The starting design was an antibody Fv, modelled against a DUF2277 domain-containing protein from Mycobacterium. Everything said here about structures and binding was computed, not measured.

Target sequence: MCRNITELRGLEPPATAGEIEAAARQYVHKVSGVTRPSAANAEAFEAAVVQVTEATTQLLAALPARRQPPKTMPPLRRLATT

Starting design: VH: QVQLQQSGAELVKPGASVKLSCKASGYTFTNYMIYWVKQRPGQGLEWIGEIYPFNGKTNFNEKFKSKATLTVDKSSSTAYMQLSSLTSEDSAVYYCTRGLYFYYWGQGTLVTVSA VL: DIQMTQSPASLSVSVGETVTITCRASENIYNSVAWYQQKQGKSPQLLVYAASRLADGVPSRFSGSGSGTQYSLKINSLQSEDFGSYYCQHHSIMSVTFGGGTKLEIK

Backbone model:
């Protein structure tokens, strides 16, 4: 499974805009099979990233505030502990 | 094209309330958060709060929690901000923005609080 | 709550020079930084998001960088249309914080 997509609910500090966008971008890469968008594909690719980012943000804002911390930290938070 | 059209300038007295509007067009209104930002003359930007139009859920900067009330009307694709108990500190331009990254901004609404 | 300390507060420079504006967060914000330009009498416009990604239509002379608590906006070969105010911003779920701003003026 892709390690760049991790649970964001319950993070302390709370999930950042960048973490949500990064997860969305990885999802769009995986499901589209596009690793490096051509000029022709870039608009559709980036539009999908924006839409997934917004949907994820709305979900995280709507869910109950408190859960146990995620088992696996997002990539940048793992780097910060090393 | 995505547009956020804000209501016109307001001149109001101290102690009154005002309700500002932000009409969205060119996209599905309930799919994006709406944020409100304050800018006093010659000053920086302050986040007031946010509203999720799908269900009306709001979150606020603690500074503005007792000052601002955020609502939406889904049928008209319009977000509203009411400012209460106005003082001179509330004289500012107020912006609405859409989405996690503030790419789209309304044109701003000037509120002037004057005796 | 995260604080964003932006510097300098103002800067007087000539066309063609290179400008760097910095923003310090009170804690690690994991590259969740955006930068905005605001010209006199206009709404802010997004320049950079996710620390280093240029928004659509933004000239390549603008660039963002940084990590952890330290972030920068750089303007290479400044143009006359670049004068105005600049703001950094951090955005997390249910929290948005702006830096205090930098006014960029013609020398």
């Amino acid at each position: 499974m892709c390690r760049n997509i991790t649970e964001l609910r319950g993070l302390e500090p709370p999930a950042t805009a960048g973490e949500i966008e990064a997860a969305a971008r990885q999802y769009v890469h995986k499901v589209s099979g596009v690793t490096r968008p051509s000029a022709a594909n870039a608009e559709a690719f980036e539009a999908a990233v924006v839409q997934v980012t917004e949907a994820t943000t709305q979900l995280l804002a709507a869910l109950p505030a408190r859960r146990q911390p995620p088992k696996t930290m997002p990539p940048l938070r793992r780097l910060a502990t090393t | 094209q995505v547009q956020l059209q804000q209501s016109g300038a307001e001149l109001v007295k101290p102690g009154a309330s005002v309700k500002l509007s932000c009409k969205a067009s060119g996209y599905t209104f309930t799919n994006y958060m709406i944020y409100w930002v304050k800018q006093r003359p010659g000053q920086g930007l302050e986040w007031i709060g946010e509203i999720y139009p799908f269900n009306g859920k709001t979150n606020f900067n603690e500074k503005f929690k007792s000052k601002a009330t955020l609502t939406v009307d889904k049928s008209s694709s319009t977000a509203y901000m009411q400012l209460s108990s106005l003082t001179s500190e509330d004289s500012a331009v107020y912006y609405c923005t859409r989405g996690l990254y503030f790419y789209y901004w309304g044109q701003g609404t000037l509120v002037t609080v004057s005796a | 709550d995260i604080q964003m300390t932006q510097s300098p507060a103002s800067l007087s420079v000539s066309v063609g020079e290179t400008v760097t504006i910095t923003c310090r967060a009170s804690e690690n914000i994991y590259n969740s930084v955006a930068w905005y330009q605001q010209k006199q009498g206009k709404s802010p416009q997004l320049l950079v998001y996710a620390a280093s990604r240029l928004a659509d239509g933004v000239p390549s002379r603008f660039s963002g960088s940084g990590s952890g608590t330290q972030y920068s906006l750089k303007i290479n070969s400044l143009q006359s249309e670049d004068f105005g105010s600049y703001y950094c911003q951090h955005h997390s779920i249910m929290s948005v914080t702006f830096g205090g701003g930098t006014k960029l003026e013609i020398k």

Numbering runs sequentially along each chain. H: and L: mark the binder's heavy and light chains, and unprefixed residues belong to the target. The light chain held the loop-to-helix turn from Ala15 to Gly18 and reached Leu76 and Arg77. The heavy chain lay along the helix from Glu54 to Ala62, with CDR-H3 extending to Ala17 and Glu21. Each design was made from, and compared with, the parent sequence, meaning the best one so far.

## Design 1: L:Tyr30Arg

L:Tyr30Arg pushed predicted binding downward. In CDR-L1, the tyrosine had rested against Leu76 and Arg77, whereas the variant could not be placed reliably. Arginine probably suited this patch poorly because it removed an aromatic face and brought positive charge toward Arg77. Tyrosine stayed.

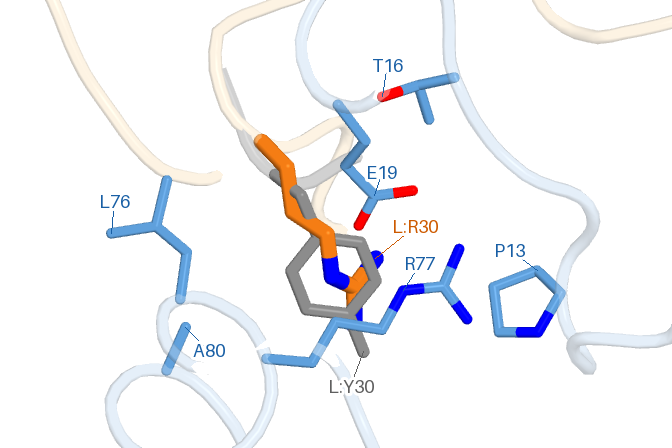
L:Tyr30Arg near Leu76 and Arg77, with the old side chain gray, the new one orange and target residues blue. Here and below, any dashes link polar atoms that lie close in one sampled model; the discussion ignores those that don't recur across predictions.

## Design 2: H:Leu100Tyr

The computed verdict on H:Leu100Tyr was a large loss in affinity. This CDR-H3 leucine had contacted Ala17 while its backbone hydrogen-bonded to Glu54. With tyrosine, no dependable complex emerged, suggesting that a long, polar-tipped ring fitted badly between the two helices. The substitution was dropped.

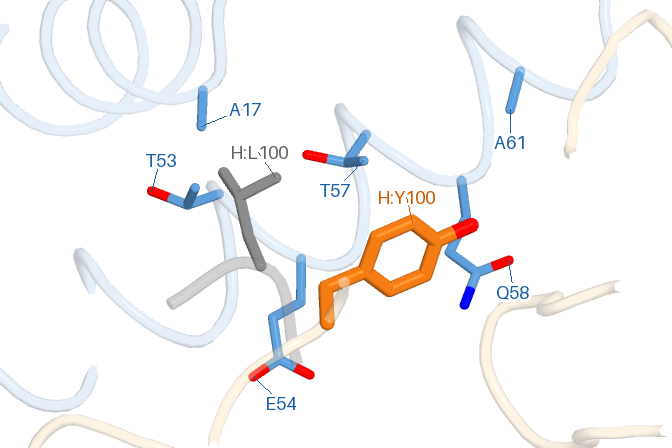
H:Leu100Tyr with Ala17, Thr53, Glu54 and Thr57.

## Design 3: L:Ile93Phe

For L:Ile93Phe, the model expected binding to hold. Both residues made a backbone-to-backbone hydrogen bond from CDR-L3 to Ala15. Isoleucine had nestled against Ala15, Ile20, Thr57 and Leu60, while phenylalanine met Leu60 and Ala61. Either hydrophobic shape apparently served, and the parent sequence kept isoleucine.

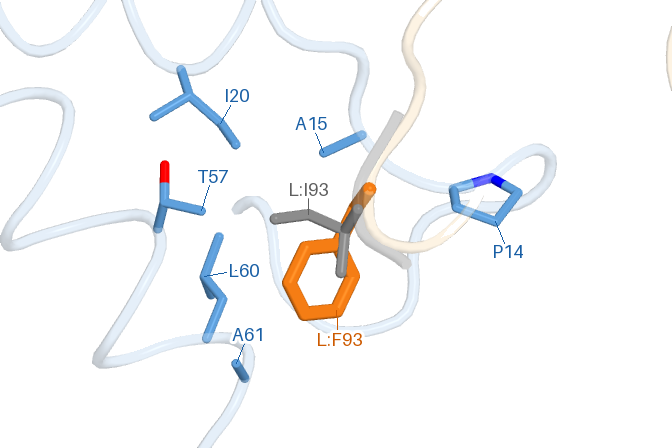
L:Ile93Phe with Ala15, Ile20, Thr57, Leu60 and Ala61.

## Design 4: H:Leu100Arg

Introducing H:Leu100Arg sharply lowered the predicted affinity. Where leucine had bridged Ala17 and Glu54, arginine left the binding mode uncertain, despite the acidic residue nearby. Together with the tyrosine result, this suggested a site suited to a compact, nonpolar side chain. Leucine remained.

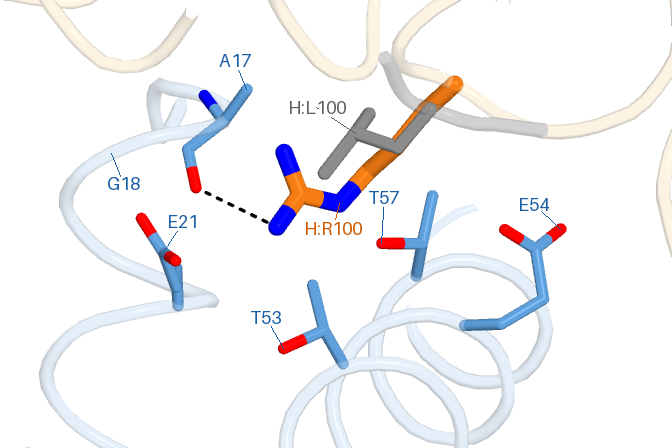
H:Leu100Arg with Ala17, Glu21, Thr53 and Glu54.

## Design 5: H:Tyr103Phe

H:Tyr103Phe had essentially no net effect on modelled binding. Neither ring at this CDR-H3 position made lasting contact with the target, so the hydroxyl was probably dispensable. Elsewhere, H:Tyr101 gained a hydrogen bond to the Gly18 backbone and L:Arg53 a salt bridge to Glu21, without evident benefit. The parent sequence stood.

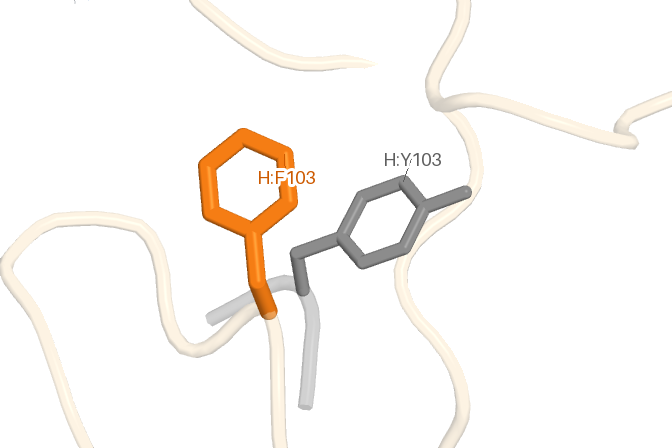
H:Tyr103Phe, with no target residue close enough to draw.

## Design 6: L:Ile29Leu

L:Ile29Leu left predicted binding about where it was. Both isomers only grazed Thr16 from CDR-L1, so moving the side chain's branch point probably mattered little. H:Leu100 picked up a contact with Thr57, but the substitution was not carried forward.

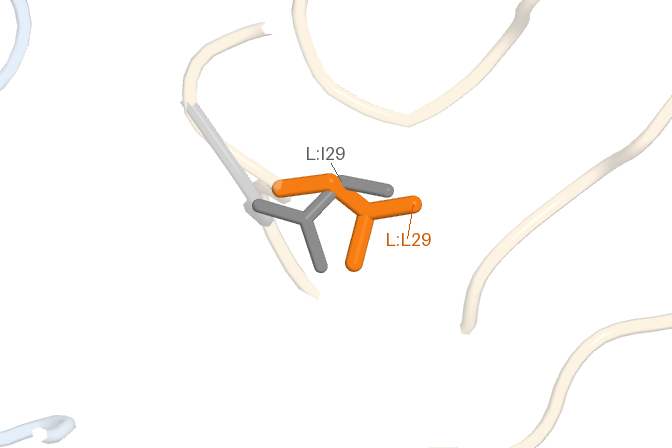
L:Ile29Leu, with no target residue near enough to show.

## Design 7: H:Tyr101Gly

The prediction for H:Tyr101Gly was a steep loss in affinity. The CDR-H3 tyrosine had lain across Ala17 and Glu21 and hydrogen-bonded to the Ala17 backbone. The glycine variant had no trustworthy placement. Glycine offered no side chain to engage this helix and may also have loosened the loop, and it was discarded.

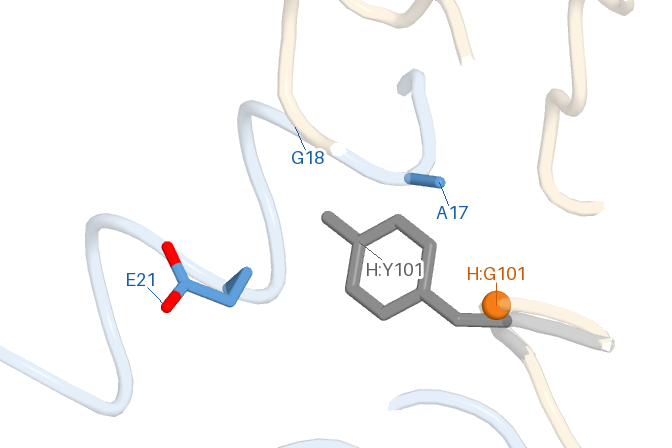
H:Tyr101Gly laid onto the earlier design's pose, with Ala17, Gly18 and Glu21.

## Design 8: H:Tyr101Arg

With H:Tyr101Arg, the model expected binding to rise. Arginine gave up the tyrosine's contacts with Ala17 and formed a salt bridge with Glu21, although it also came close to the like-charged Arg25. The position seemed to need a side chain that reached Glu21, preferably with the opposite charge. This design became the parent sequence.

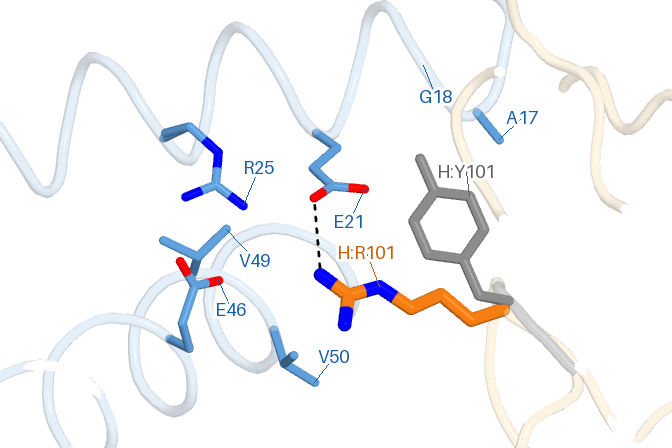
H:Tyr101Arg with Ala17, Glu21 and Arg25.

## Design 9: L:Ser92Trp

Introducing L:Ser92Trp greatly reduced the computed affinity. The small CDR-L3 serine had skimmed the stretch from Pro14 to Ala17, and tryptophan yielded no reliable complex. Its bulky indole plausibly crowded the turn, where both neighbours, L:His91 and L:Ile93, made backbone hydrogen bonds. Serine was retained.

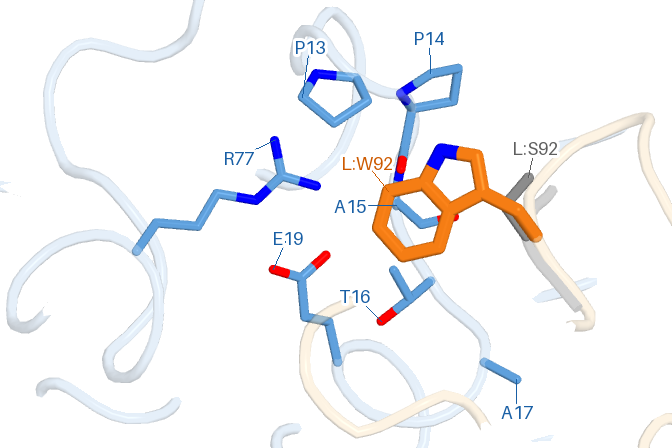
L:Ser92Trp laid onto the earlier design's pose, with Pro14, Ala15, Thr16 and Ala17.

## Design 10: H:Gly99Leu/L:His91Ala

What followed from H:Gly99Leu/L:His91Ala was a severe impairment of predicted binding. In CDR-H3, the glycine had lightly brushed Glu54. In CDR-L3, the histidine had leaned on Ala17 and shared a backbone hydrogen bond with it. The variant's placement was uncertain. Added bulk, lost packing or both could have been responsible, and neither substitution was kept.

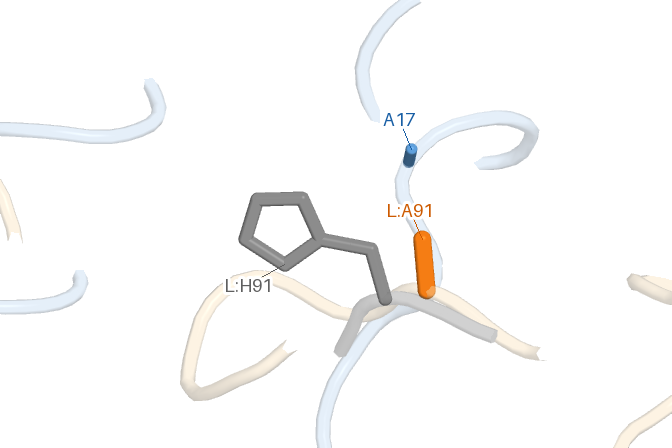
The L:His91Ala substitution of this pair, with Ala17.

## Design 11: H:Tyr52Leu

H:Tyr52Leu moved predicted binding upward. The CDR-H2 tyrosine had both contacted and hydrogen-bonded to Gln58. Leucine lost that bond but rested against Gln58 and Ala62, while H:Met33 gained contact with Ala61 and H:Lys57 lost its packing against Ala62. A smaller aliphatic side chain may have fitted this alanine-bearing helix face more closely. The design became the new parent sequence.

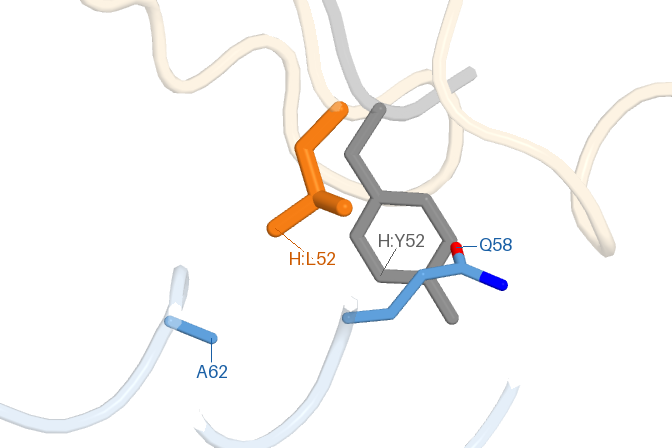
H:Tyr52Leu with Gln58 and Ala62.

## Design 12: L:Tyr30Arg

On the updated parent sequence, the computed verdict on L:Tyr30Arg was a large loss in affinity. This time the contacts could be read. Arginine formed a salt bridge with Glu19 but lay against the like-charged Arg77, and both it and L:Asn31 were left without the former contacts with Leu76. The salt bridge apparently could not repay the repulsion and lost packing, so tyrosine stayed again.

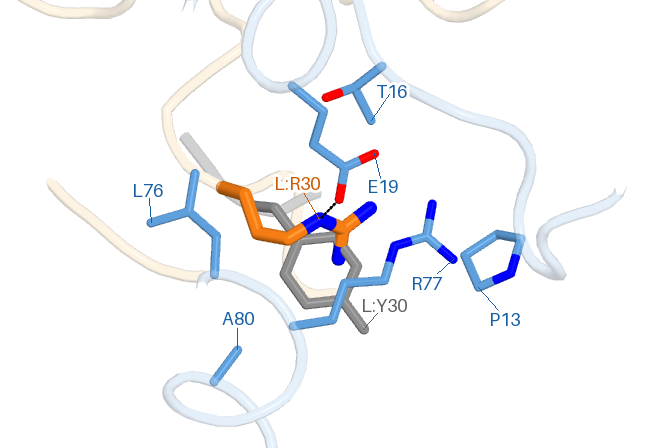
L:Tyr30Arg with Glu19, Leu76 and Arg77.

## Design 13: H:Phe54Ser

For H:Phe54Ser, the model expected little change in binding. The CDR-H2 phenylalanine had made only glancing contact with Gln58 and Ala62, and serine made none that persisted. The ring appeared to contribute little in this setting, but the parent sequence was unchanged.

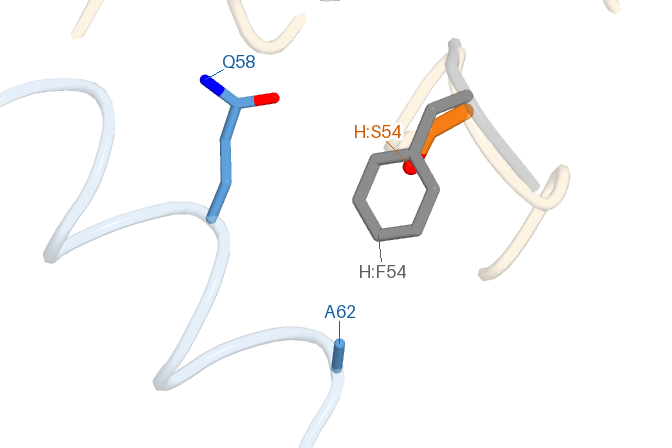
H:Phe54Ser with Gln58 and Ala62.

## Design 14: H:Thr30His

Introducing H:Thr30His roughly preserved the predicted affinity. Threonine and histidine alike only brushed Gln58 from CDR-H1. This rim position probably had room for the larger side chain but no close partner for it. Threonine remained.

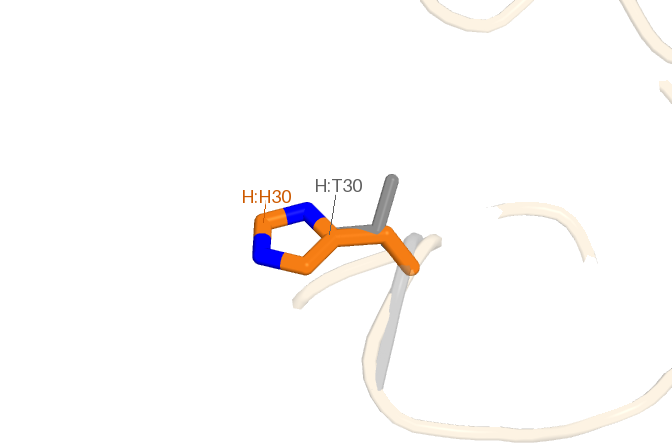
H:Thr30His, with no target residue within drawing range.

## Design 15: L:Ser92Ala

L:Ser92Ala brought no real change in modelled binding. Alanine skimmed Pro14 through Ala17 just as serine had. Set beside the tryptophan result, this suggested that small size mattered here and the hydroxyl did not. The parent sequence kept serine.

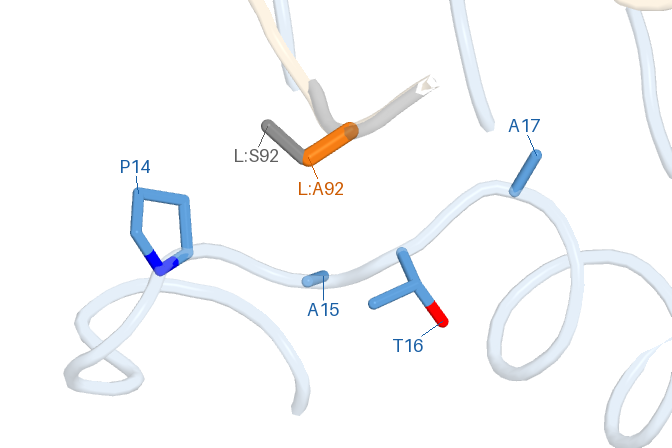
L:Ser92Ala with Pro14, Ala15, Thr16 and Ala17.

## Design 16: L:Asn31Asp/L:Ser32Gly

L:Asn31Asp/L:Ser32Gly pushed predicted binding upward. In CDR-L1, aspartate kept the asparagine's contact with Leu76. Serine had pressed against Thr16 and hydrogen-bonded to the backbone of Ala17 and Gly18, whereas glycine only grazed Thr16 and Gly18. Meanwhile, L:Tyr30 gained contact with Pro13 and a backbone hydrogen bond to Thr16, and H:Leu100 reached Thr53.

Glycine may have let the loop settle differently, and aspartate may have suited the region near Arg77, although no salt bridge appeared. Neither was tested alone, so the credit belonged to the pair, and both were kept.

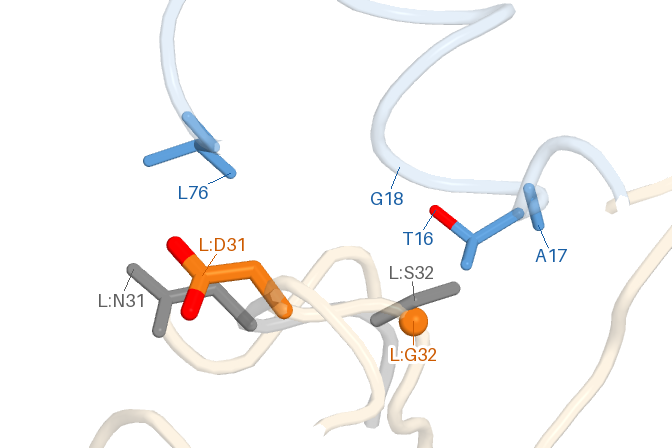
L:Asn31Asp/L:Ser32Gly with Thr16, Ala17, Gly18 and Leu76.

## The final design

The best design overall carried H:Tyr52Leu/H:Tyr101Arg/L:Asn31Asp/L:Ser32Gly. It was predicted to bind far better than the starting design, with a confidently modelled interface.

Final design: VH: QVQLQQSGAELVKPGASVKLSCKASGYTFTNYMIYWVKQRPGQGLEWIGEILPFNGKTNFNEKFKSKATLTVDKSSSTAYMQLSSLTSEDSAVYYCTRGLRFYYWGQGTLVTVSA VL: DIQMTQSPASLSVSVGETVTITCRASENIYDGVAWYQQKQGKSPQLLVYAASRLADGVPSRFSGSGSGTQYSLKINSLQSEDFGSYYCQHHSIMSVTFGGGTKLEIK

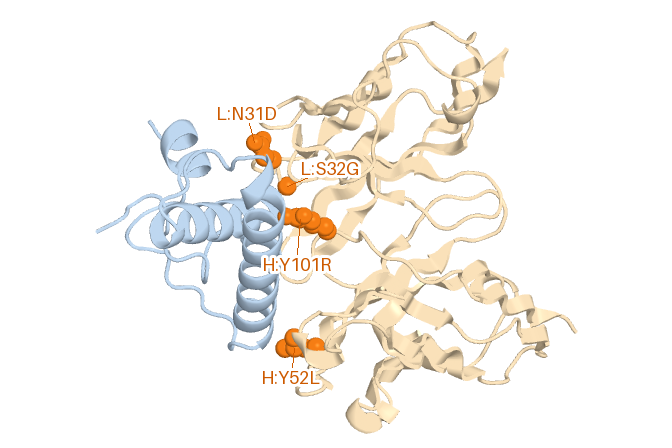
The whole final complex, with the target pale blue, the binder pale orange and side chains that differ from the start as orange spheres.

## What the target wanted

Around Ala17, the predictions favored a compact hydrophobe at H:100, where leucine finally contacted Ala17, Ile20 and Thr53, and arginine at H:101 to pair with Glu21. L:His91 and L:Ile93 held the turn through backbone hydrogen bonds, with a small residue between them and either isoleucine or phenylalanine facing Leu60.

Toward Pro13, Leu76 and Arg77, the predictions favored tyrosine at L:30, followed by the aspartate and glycine pair. Along the Gln58 helix, they preferred leucine at H:52, which ended up against Ala61 and Ala62, supported by H:Met33 and by hydrogen bonds from H:Asn31 and H:Lys57. The substitutions tried at H:30, H:54, H:103 and L:29 made little computed difference.

The models argued against arginine at L:30, long polar side chains at H:100, glycine at H:101, bulk at L:92 and the H:Gly99Leu/L:His91Ala pair. Throughout, they appeared to reward a polar contact only when the surrounding shape and charge also suited it.